Researcher: Which surface of the target does this nanobody cover? The target is a stress-response A/B barrel domain-containing protein from Actinomycetes.

Target sequence: MIHHTMIVSFEQPLLDTELDHYLADIERVMLDSGLAQSVVTRRHLPIPGEEAIPALIATAIVRVAVTDIDTLAKAFAAPGMHEVIDRWQARHPYKVAWANHEPLA

Starting nanobody: EVQLLESGGGEVQPGGSLRLSCAASGFTLSEYIVSWYRQAPGKQREWVSTISTSGTTDYAESVKGRFTISRDNAKNTLYLQMSSLRAEDTAVYYCAKFDFDYSSPFGSGPKIYWGQGTLVTVKP

Modelled complex:
């Protein structure tokens, strides 16, 4: 069992409803692949004045649990996955930092 | 060299119609996801509409039912048919090409190519 954690940062602010739709679409396509054991999404919790901090501030975190790295690669190579990602990128550009890691406690 | 050239902007009365064009060169339009964006003075650039490689269209809620995105593959040209125009539609309209790198299964952000824009003014 491994986890793939994505830290997602949209280039411009989203309406809360747009962010909801993004996270729901990502969760749905990952689970519908039949390759993900679980998908967890969490929003960034803002602090006052954070925009002045010289750091990348994320919009959301997405964590996917899969059996192994090969399974994860197959999930992300699937055409349905690319279609969802590409349409959201064309709608609201975003960057992702990601890591594959052992499950956290 | 990738180039995108918008045209068809101008002044129009409320309720009027315009058709915007984006002539593409240096690539085959139908092989890429392409979008219309707009930017009103003092505001952030906002998404308007997208057409996928398969021809699936998508629209911002504020323009749904009034705007239609299409392409003419023989002319390598993207269109935005705008109708029932409102003062809030006044903006510079840009077309954009999204170039996604599929060489990695973990995906990466696209390279985005922007046109120069065409101004649409809806008179008050």
């Amino acid at each position: 069992m491994i986890h793939h954690t994505m830290i997602v940062s949209f280039e411009q602010p989203l309406l809360d409803t747009e962010l909801d739709h993004y996270l729901a679409d990502i969760e749905r396509v990952m689970l519908d692949s039949g390759l993900a054991q679980s998908v967890v999404t969490r929003r960034h919790l803002p602090i006052p004045g954070e925009e002045a901090i010289p750091a990348l501030i994320a919009t959301a975190i997405v964590r996917v649990a899969v059996t192994d790295i090969d399974t994860l690669a197959k999930a992300f190579a699937a055409p349905g996955m690319h279609e969802v990602i590409d349409r959201w990128q064309a709608r609201h550009p975003y960057k992702v930092a990601w890591a594959n890691h052992e499950p956290l406690a | 060299e990738v180039q995108l050239l918008e045209s068809g902007g101008g002044e129009v009365q409320p309720g009027g119609s315009l058709r915007l064009s984006c002539a593409a060169s240096g690539f085959t339009l139908s092989e890429y996801i392409v979008s219309w964006y707009r930017q009103a003075p003092g505001k952030q650039r906002e998404w308007v509409s997208t057409i996928s490689t398969s021809g699936t269209t998508d629209y911002a809620e504020s323009v749904k039912g009034r705007f239609t995105i299409s392409r003419d593959n023989a002319k390598n040209t993207l269109y935005l048919q705008m109708s029932s125009l409102r003062a809030e539609d006044t903006a510079v309209y840009y077309c954009a090409k999204f170039d996604f790198d599929y060489s990695s299964p973990f995906g990466s952000g696209p390279k985005i190519y922007w046109g120069q824009g065409t101004l649409v003014t809806v008179k008050p």

Modeller: It covers helices carrying target residues such as F76, D86, R87 and A90, and neighbouring strands carrying H4 and W98. All structures and outcomes here are computed predictions, not measurements. Numbering is sequential along each chain, with no antibody scheme, and every mutation is in the binder.

Researcher: What does I33->L/D58->E/S104->I/P110->Q do?

Modeller: It ranks worse than the start. Originally, I33 in CDR1 rests on target D86, and D58 in CDR2 forms salt bridges with target R87 and R91. In CDR3, P110 meets target Q89, while S104 has no lasting partner. The variant cannot be placed reliably, and no single mutation can be blamed.

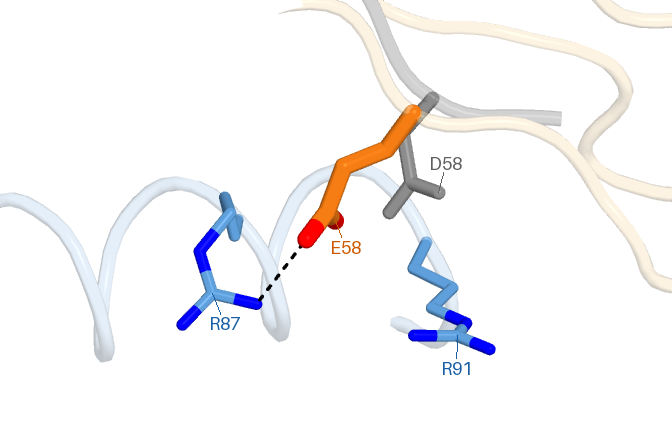
D58->E beside target R87 and R91, with the old side chain gray, the new one orange and target residues blue. Dashes in these pictures mark polar contacts in a single prediction; the text goes by what most predictions agree on, which may be fewer bonds.

Researcher: And F98->Y in CDR3?

Modeller: It is predicted to destabilize the complex. F98 lies against target Q89 and A90. An added hydroxyl may be awkward to bury there, though the variant's pose is uncertain.

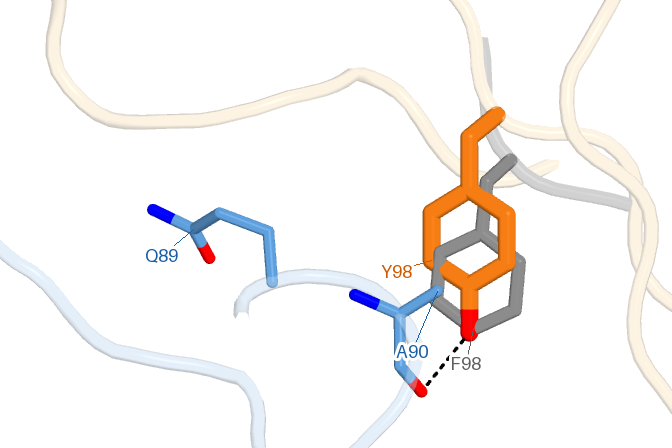
F98->Y with target Q89 and A90.

Researcher: How about S35->M/F106->P?

Modeller: This ranks worse, with no dependable pose. S35 in CDR1 only grazes target A90, but F106 in CDR3 nestles among target H4, L72, A73, F76 and W98. Proline probably cannot fill that largely hydrophobic pocket, although the methionine may also contribute.

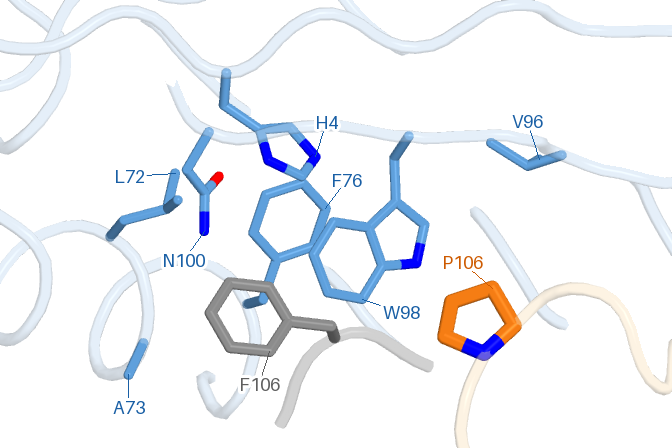
F106->P, overlaid on the earlier pose, near target H4, L72, F76 and W98.

Researcher: What about F100->K in CDR3?

Modeller: The prediction is a destabilized complex. F100 lays its ring against target D86 and Q89. Lysine could in principle pair with the aspartate, but no clear pose emerges, suggesting that broad packing matters more here than opposite charge.

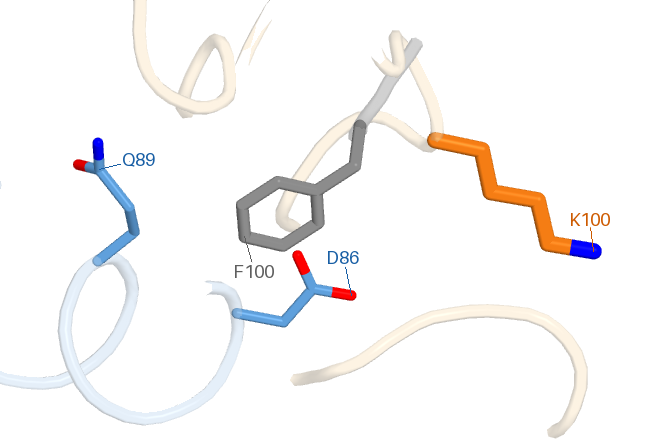
F100->K, overlaid on the earlier pose, with target D86 and Q89.

Researcher: And S52->T in CDR2?

Modeller: It ranks about the same and is not kept. Serine has no consistent contact, whereas threonine brushes target R87, and the backbone of binder F106 gains a hydrogen bond to target W98.

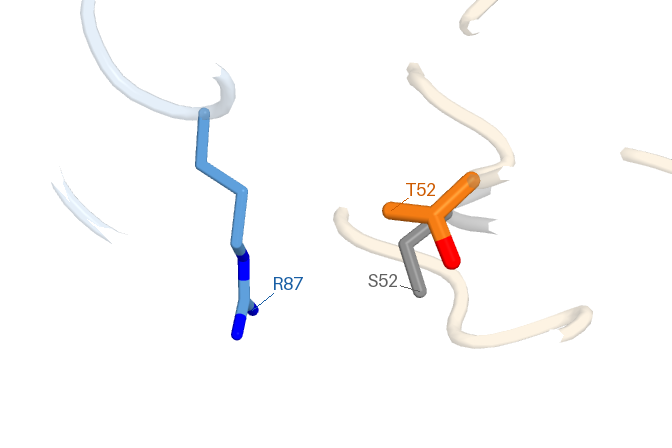
S52->T beside target R87.

Researcher: What happens with Y102->K in CDR3?

Modeller: It ranks worse. Y102 packs against target H82 and D86 and hydrogen-bonds to the latter. Flexible lysine presumably cannot do both jobs, though its placement is unresolved.

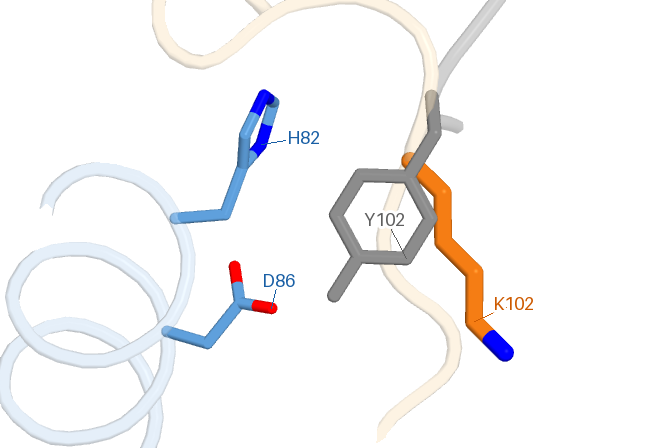
Y102->K with target H82 and D86.

Researcher: And D58->L/F98->I?

Modeller: The pair is predicted to destabilize the complex, leaving no trustworthy pose. Leucine cannot form salt bridges with target R87 and R91, and isoleucine lacks the ring that met target Q89 and A90. Either loss could matter.

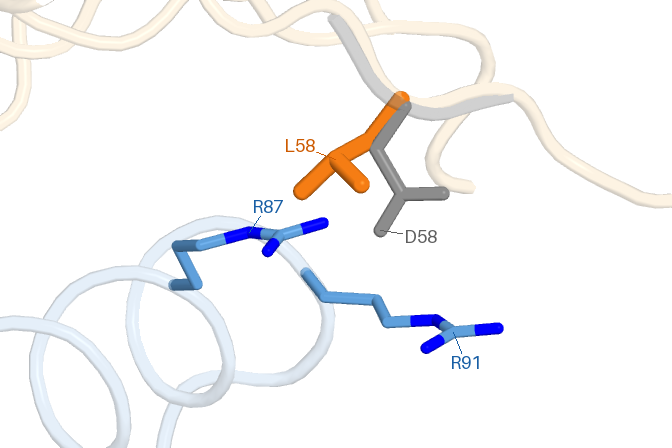
D58->L, overlaid on the earlier pose, with target R87 and R91.

Researcher: How does D58->A/F100->L fare?

Modeller: It ranks worse, so the start remains the best design so far. The charge facing the target arginines disappears, as does the ring against target D86 and Q89. Both are plausible costs, but the new contacts are uncertain.

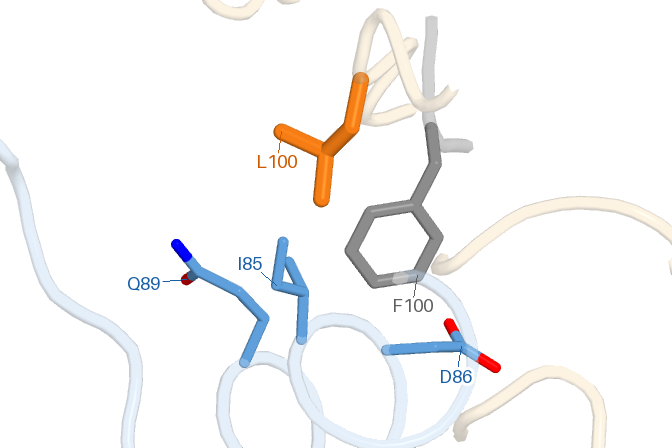
F100->L with target I85, D86 and Q89.

Researcher: What about I33->L/S52->T/S104->I/G107->H?

Modeller: This ranks better, and all four mutations carry forward. In CDR3, where G107 had no stable contact, histidine hydrogen-bonds to target H4 and packs against target M6, F76, V96 and W98. A ring with polar nitrogens suits that mixed surface. L33 keeps target D86 and adds A90, T52 settles against target R87, and I104 stays unengaged. Binder Y37 loses its hydrogen bond to the target R91 backbone, and binder I112 leaves target P93. H107 looks like the main gain, but this variant does not isolate it.

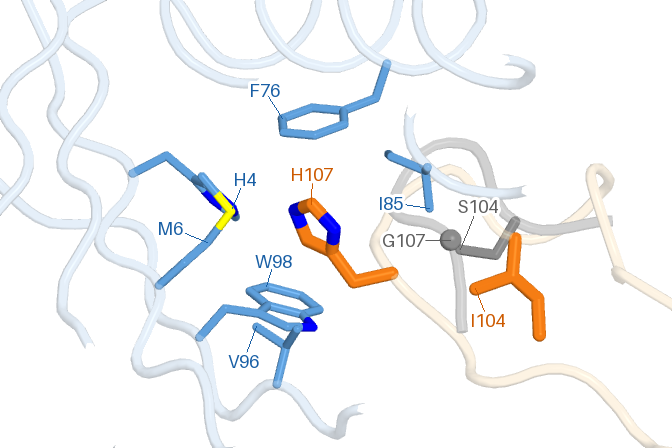
G107->H and S104->I with target H4, M6, F76, V96 and W98.

Researcher: From there, what does L33->H/T56->R/D58->E/F100->D do?

Modeller: It ranks far worse and has no reliable pose. It alters L33's packing, D58's salt bridges and a hydrogen bond from T56 in CDR2 to target E83. It also swaps the F100 ring for a negative charge near target D86, where repulsion is plausible.

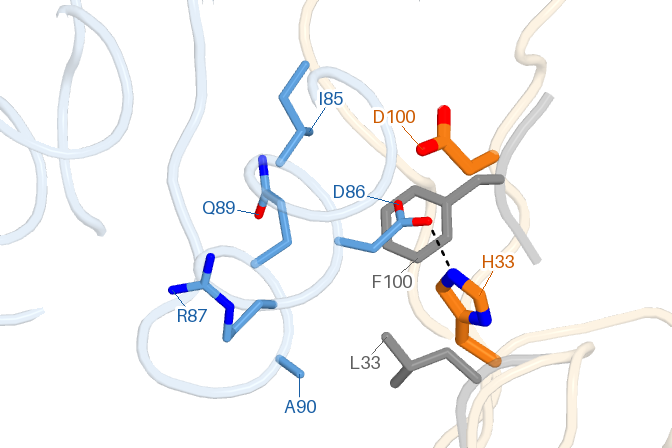
L33->H and F100->D with target D86, Q89 and A90.

Researcher: And T56->I alone?

Modeller: The ranking is essentially unchanged, so threonine stays. Isoleucine trades the hydrogen bond to target E83 for glancing contact with E83 and R87, suggesting that the bond is dispensable.

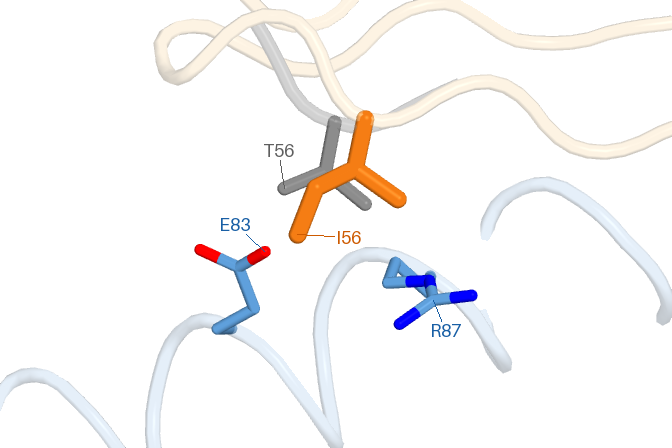
T56->I with target E83 and R87.

Researcher: What about F106->I?

Modeller: It is predicted to destabilize the complex. Phenylalanine contacts target H4, L72, F76 and W98, while isoleucine holds no steady contact, although binder T52 picks up target E83. Hydrophobicity alone seems insufficient without the ring's reach and shape.

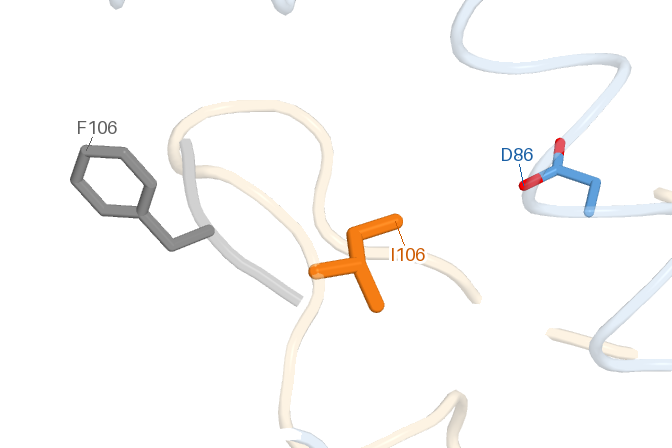
F106->I, with the old binder overlaid on the new pose and target D86 drawn.

Researcher: And L33->I/H107->F?

Modeller: That ranks far worse, with its geometry unresolved. Phenylalanine cannot make histidine's hydrogen bond to target H4, and restoring I33 may surrender the contact with target A90. Their shares cannot be separated.

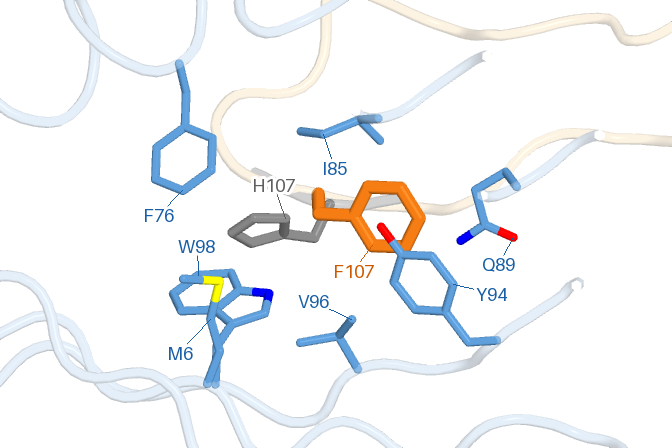
H107->F with target M6, F76, V96 and W98.

Researcher: How does T56->Q/P105->M do?

Modeller: It ranks worse. T56 bonds to target E83, and P105 in CDR3 just skims target A73. Without a credible new pose, contacts explain little, though proline may help shape the loop.

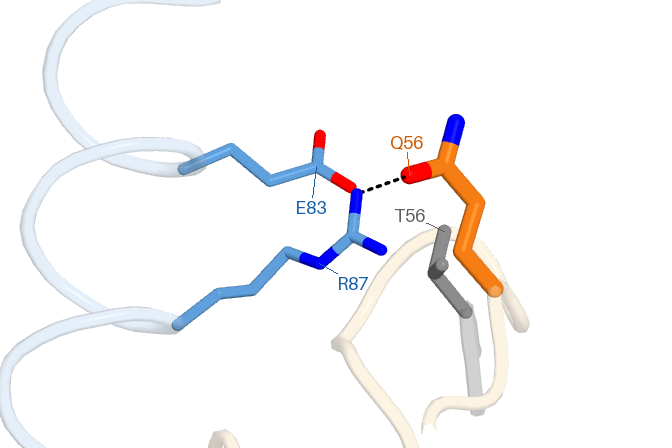
T56->Q with target E83 and R87.

Researcher: And S108->P in CDR3?

Modeller: This is predicted to stabilize the complex and becomes the best design so far. Neither residue contacts the target consistently, so contacts do not explain it. Proline might restrain the loop beside binder F106 and H107.

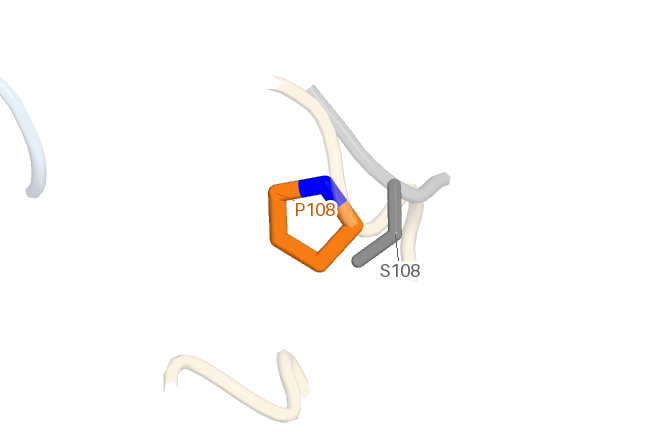
S108->P, with no target residue close enough to draw.

Researcher: What does T56->I/P110->I do?

Modeller: It ranks better, and both are kept. Position 56 only grazes target E83 and R87 before and after, and position 110 keeps target Q89. The gains lie elsewhere in the binder: the framework R45 backbone hydrogen-bonds to target Q12, Y102 bonds to the target H82 backbone, and P108 meets target I85. Since T56->I was neutral earlier, I110 may be adjusting the loop, but it never appears alone.

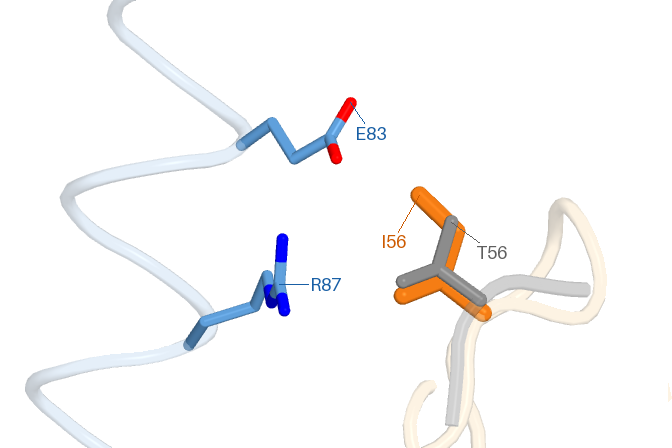
T56->I beside target E83 and R87.

Researcher: And H107->F/K111->R?

Modeller: Together they are predicted to destabilize the complex. Phenylalanine touches target Y94 and V96, giving up the H4 hydrogen bond and the packing against M6, F76 and W98. Binder Q44 and R45 also lose target Q12. CDR3 position 111 has no steady partner either way, so losing histidine is the likelier cause.

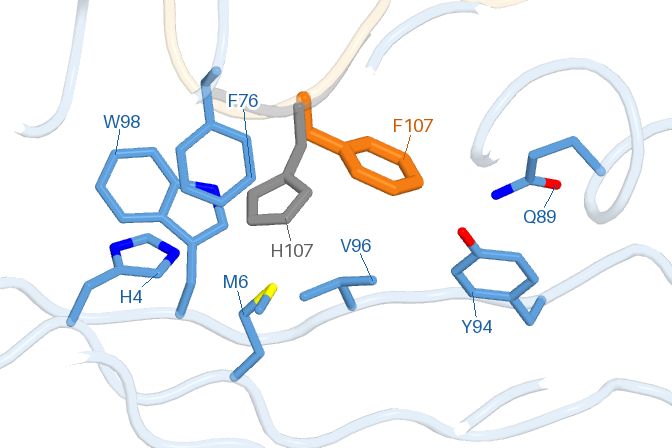
H107->F with target H4, M6, F76, Y94, V96 and W98.

Researcher: What about E31->S/G109->N?

Modeller: It ranks about level and is not adopted. Neither position, in CDR1 and CDR3 respectively, engages the target steadily before or after. Binder R45 loses its backbone bond to target Q12 without evident cost.

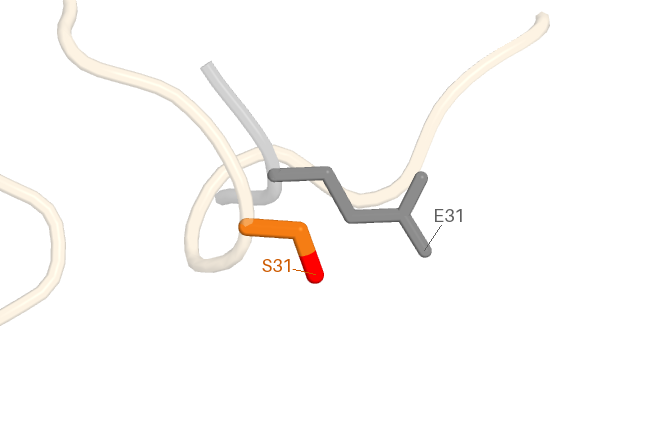
E31->S, with no target residue near enough to show.

Researcher: And F98->Y on this background?

Modeller: The ranking hardly moves, so F98 stays. Both rings rest on target A90, and binder Y102 gains contact with target I85. The same mutation ranks worse in the starting design, so its effect appears to depend on context.

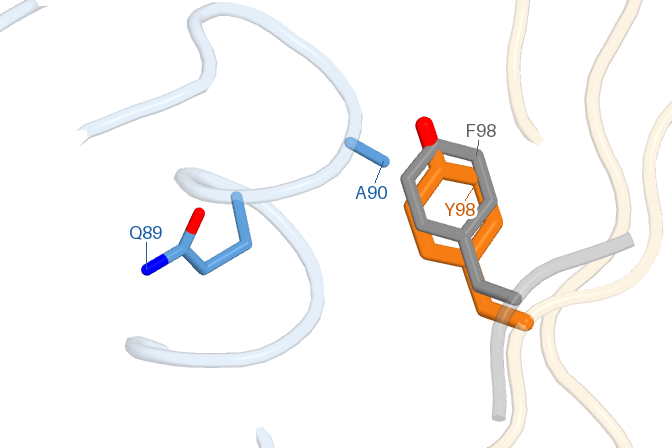
F98->Y beside target Q89 and A90.

Researcher: Which design is best overall?

Modeller: The one carrying I33->L/S52->T/T56->I/S104->I/G107->H/S108->P/P110->I. It ranks far better than the start, and its interface is confidently predicted.

Final sequence: EVQLLESGGGEVQPGGSLRLSCAASGFTLSEYLVSWYRQAPGKQREWVSTITTSGITDYAESVKGRFTISRDNAKNTLYLQMSSLRAEDTAVYYCAKFDFDYSIPFHPGIKIYWGQGTLVTVKP

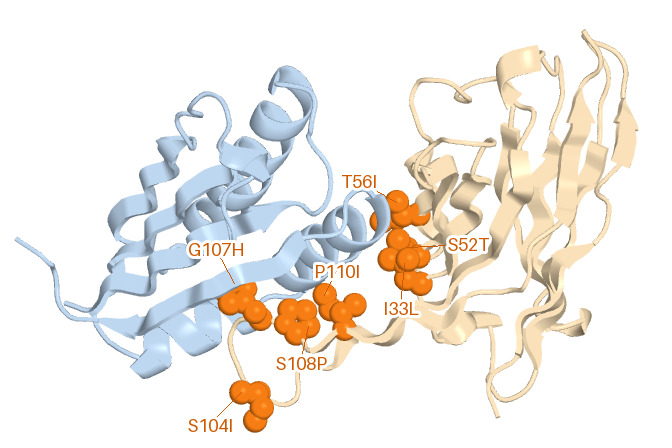
The whole final complex, with the target pale blue, the binder pale orange and side chains that differ from the start as orange spheres.

Researcher: So what does this target want from a binder?

Modeller: The predictions favor a CDR3 rich in rings. F106 fills the pocket around target L72, F76 and W98, while H107 combines packing with a hydrogen bond to target H4. Along the helix, F100 covers target D86 and Q89, Y102 bonds to target H82 and D86, and F98 meets target A90. Proline is favored at binder position 108.

In support, binder L33, T52 and I110 add packing, though their benefits appear only in combinations, and D58 pairs with target R87. From the framework, Y37 bonds to the target A90 backbone and W47 rests on target R91.

The predictions argue against lysine at binder positions 100 and 102, and against removing the ring at 106. Every variant replacing D58 or H107 also ranks worse, always alongside other mutations, so keeping that short acid and that polar ring is the safer choice.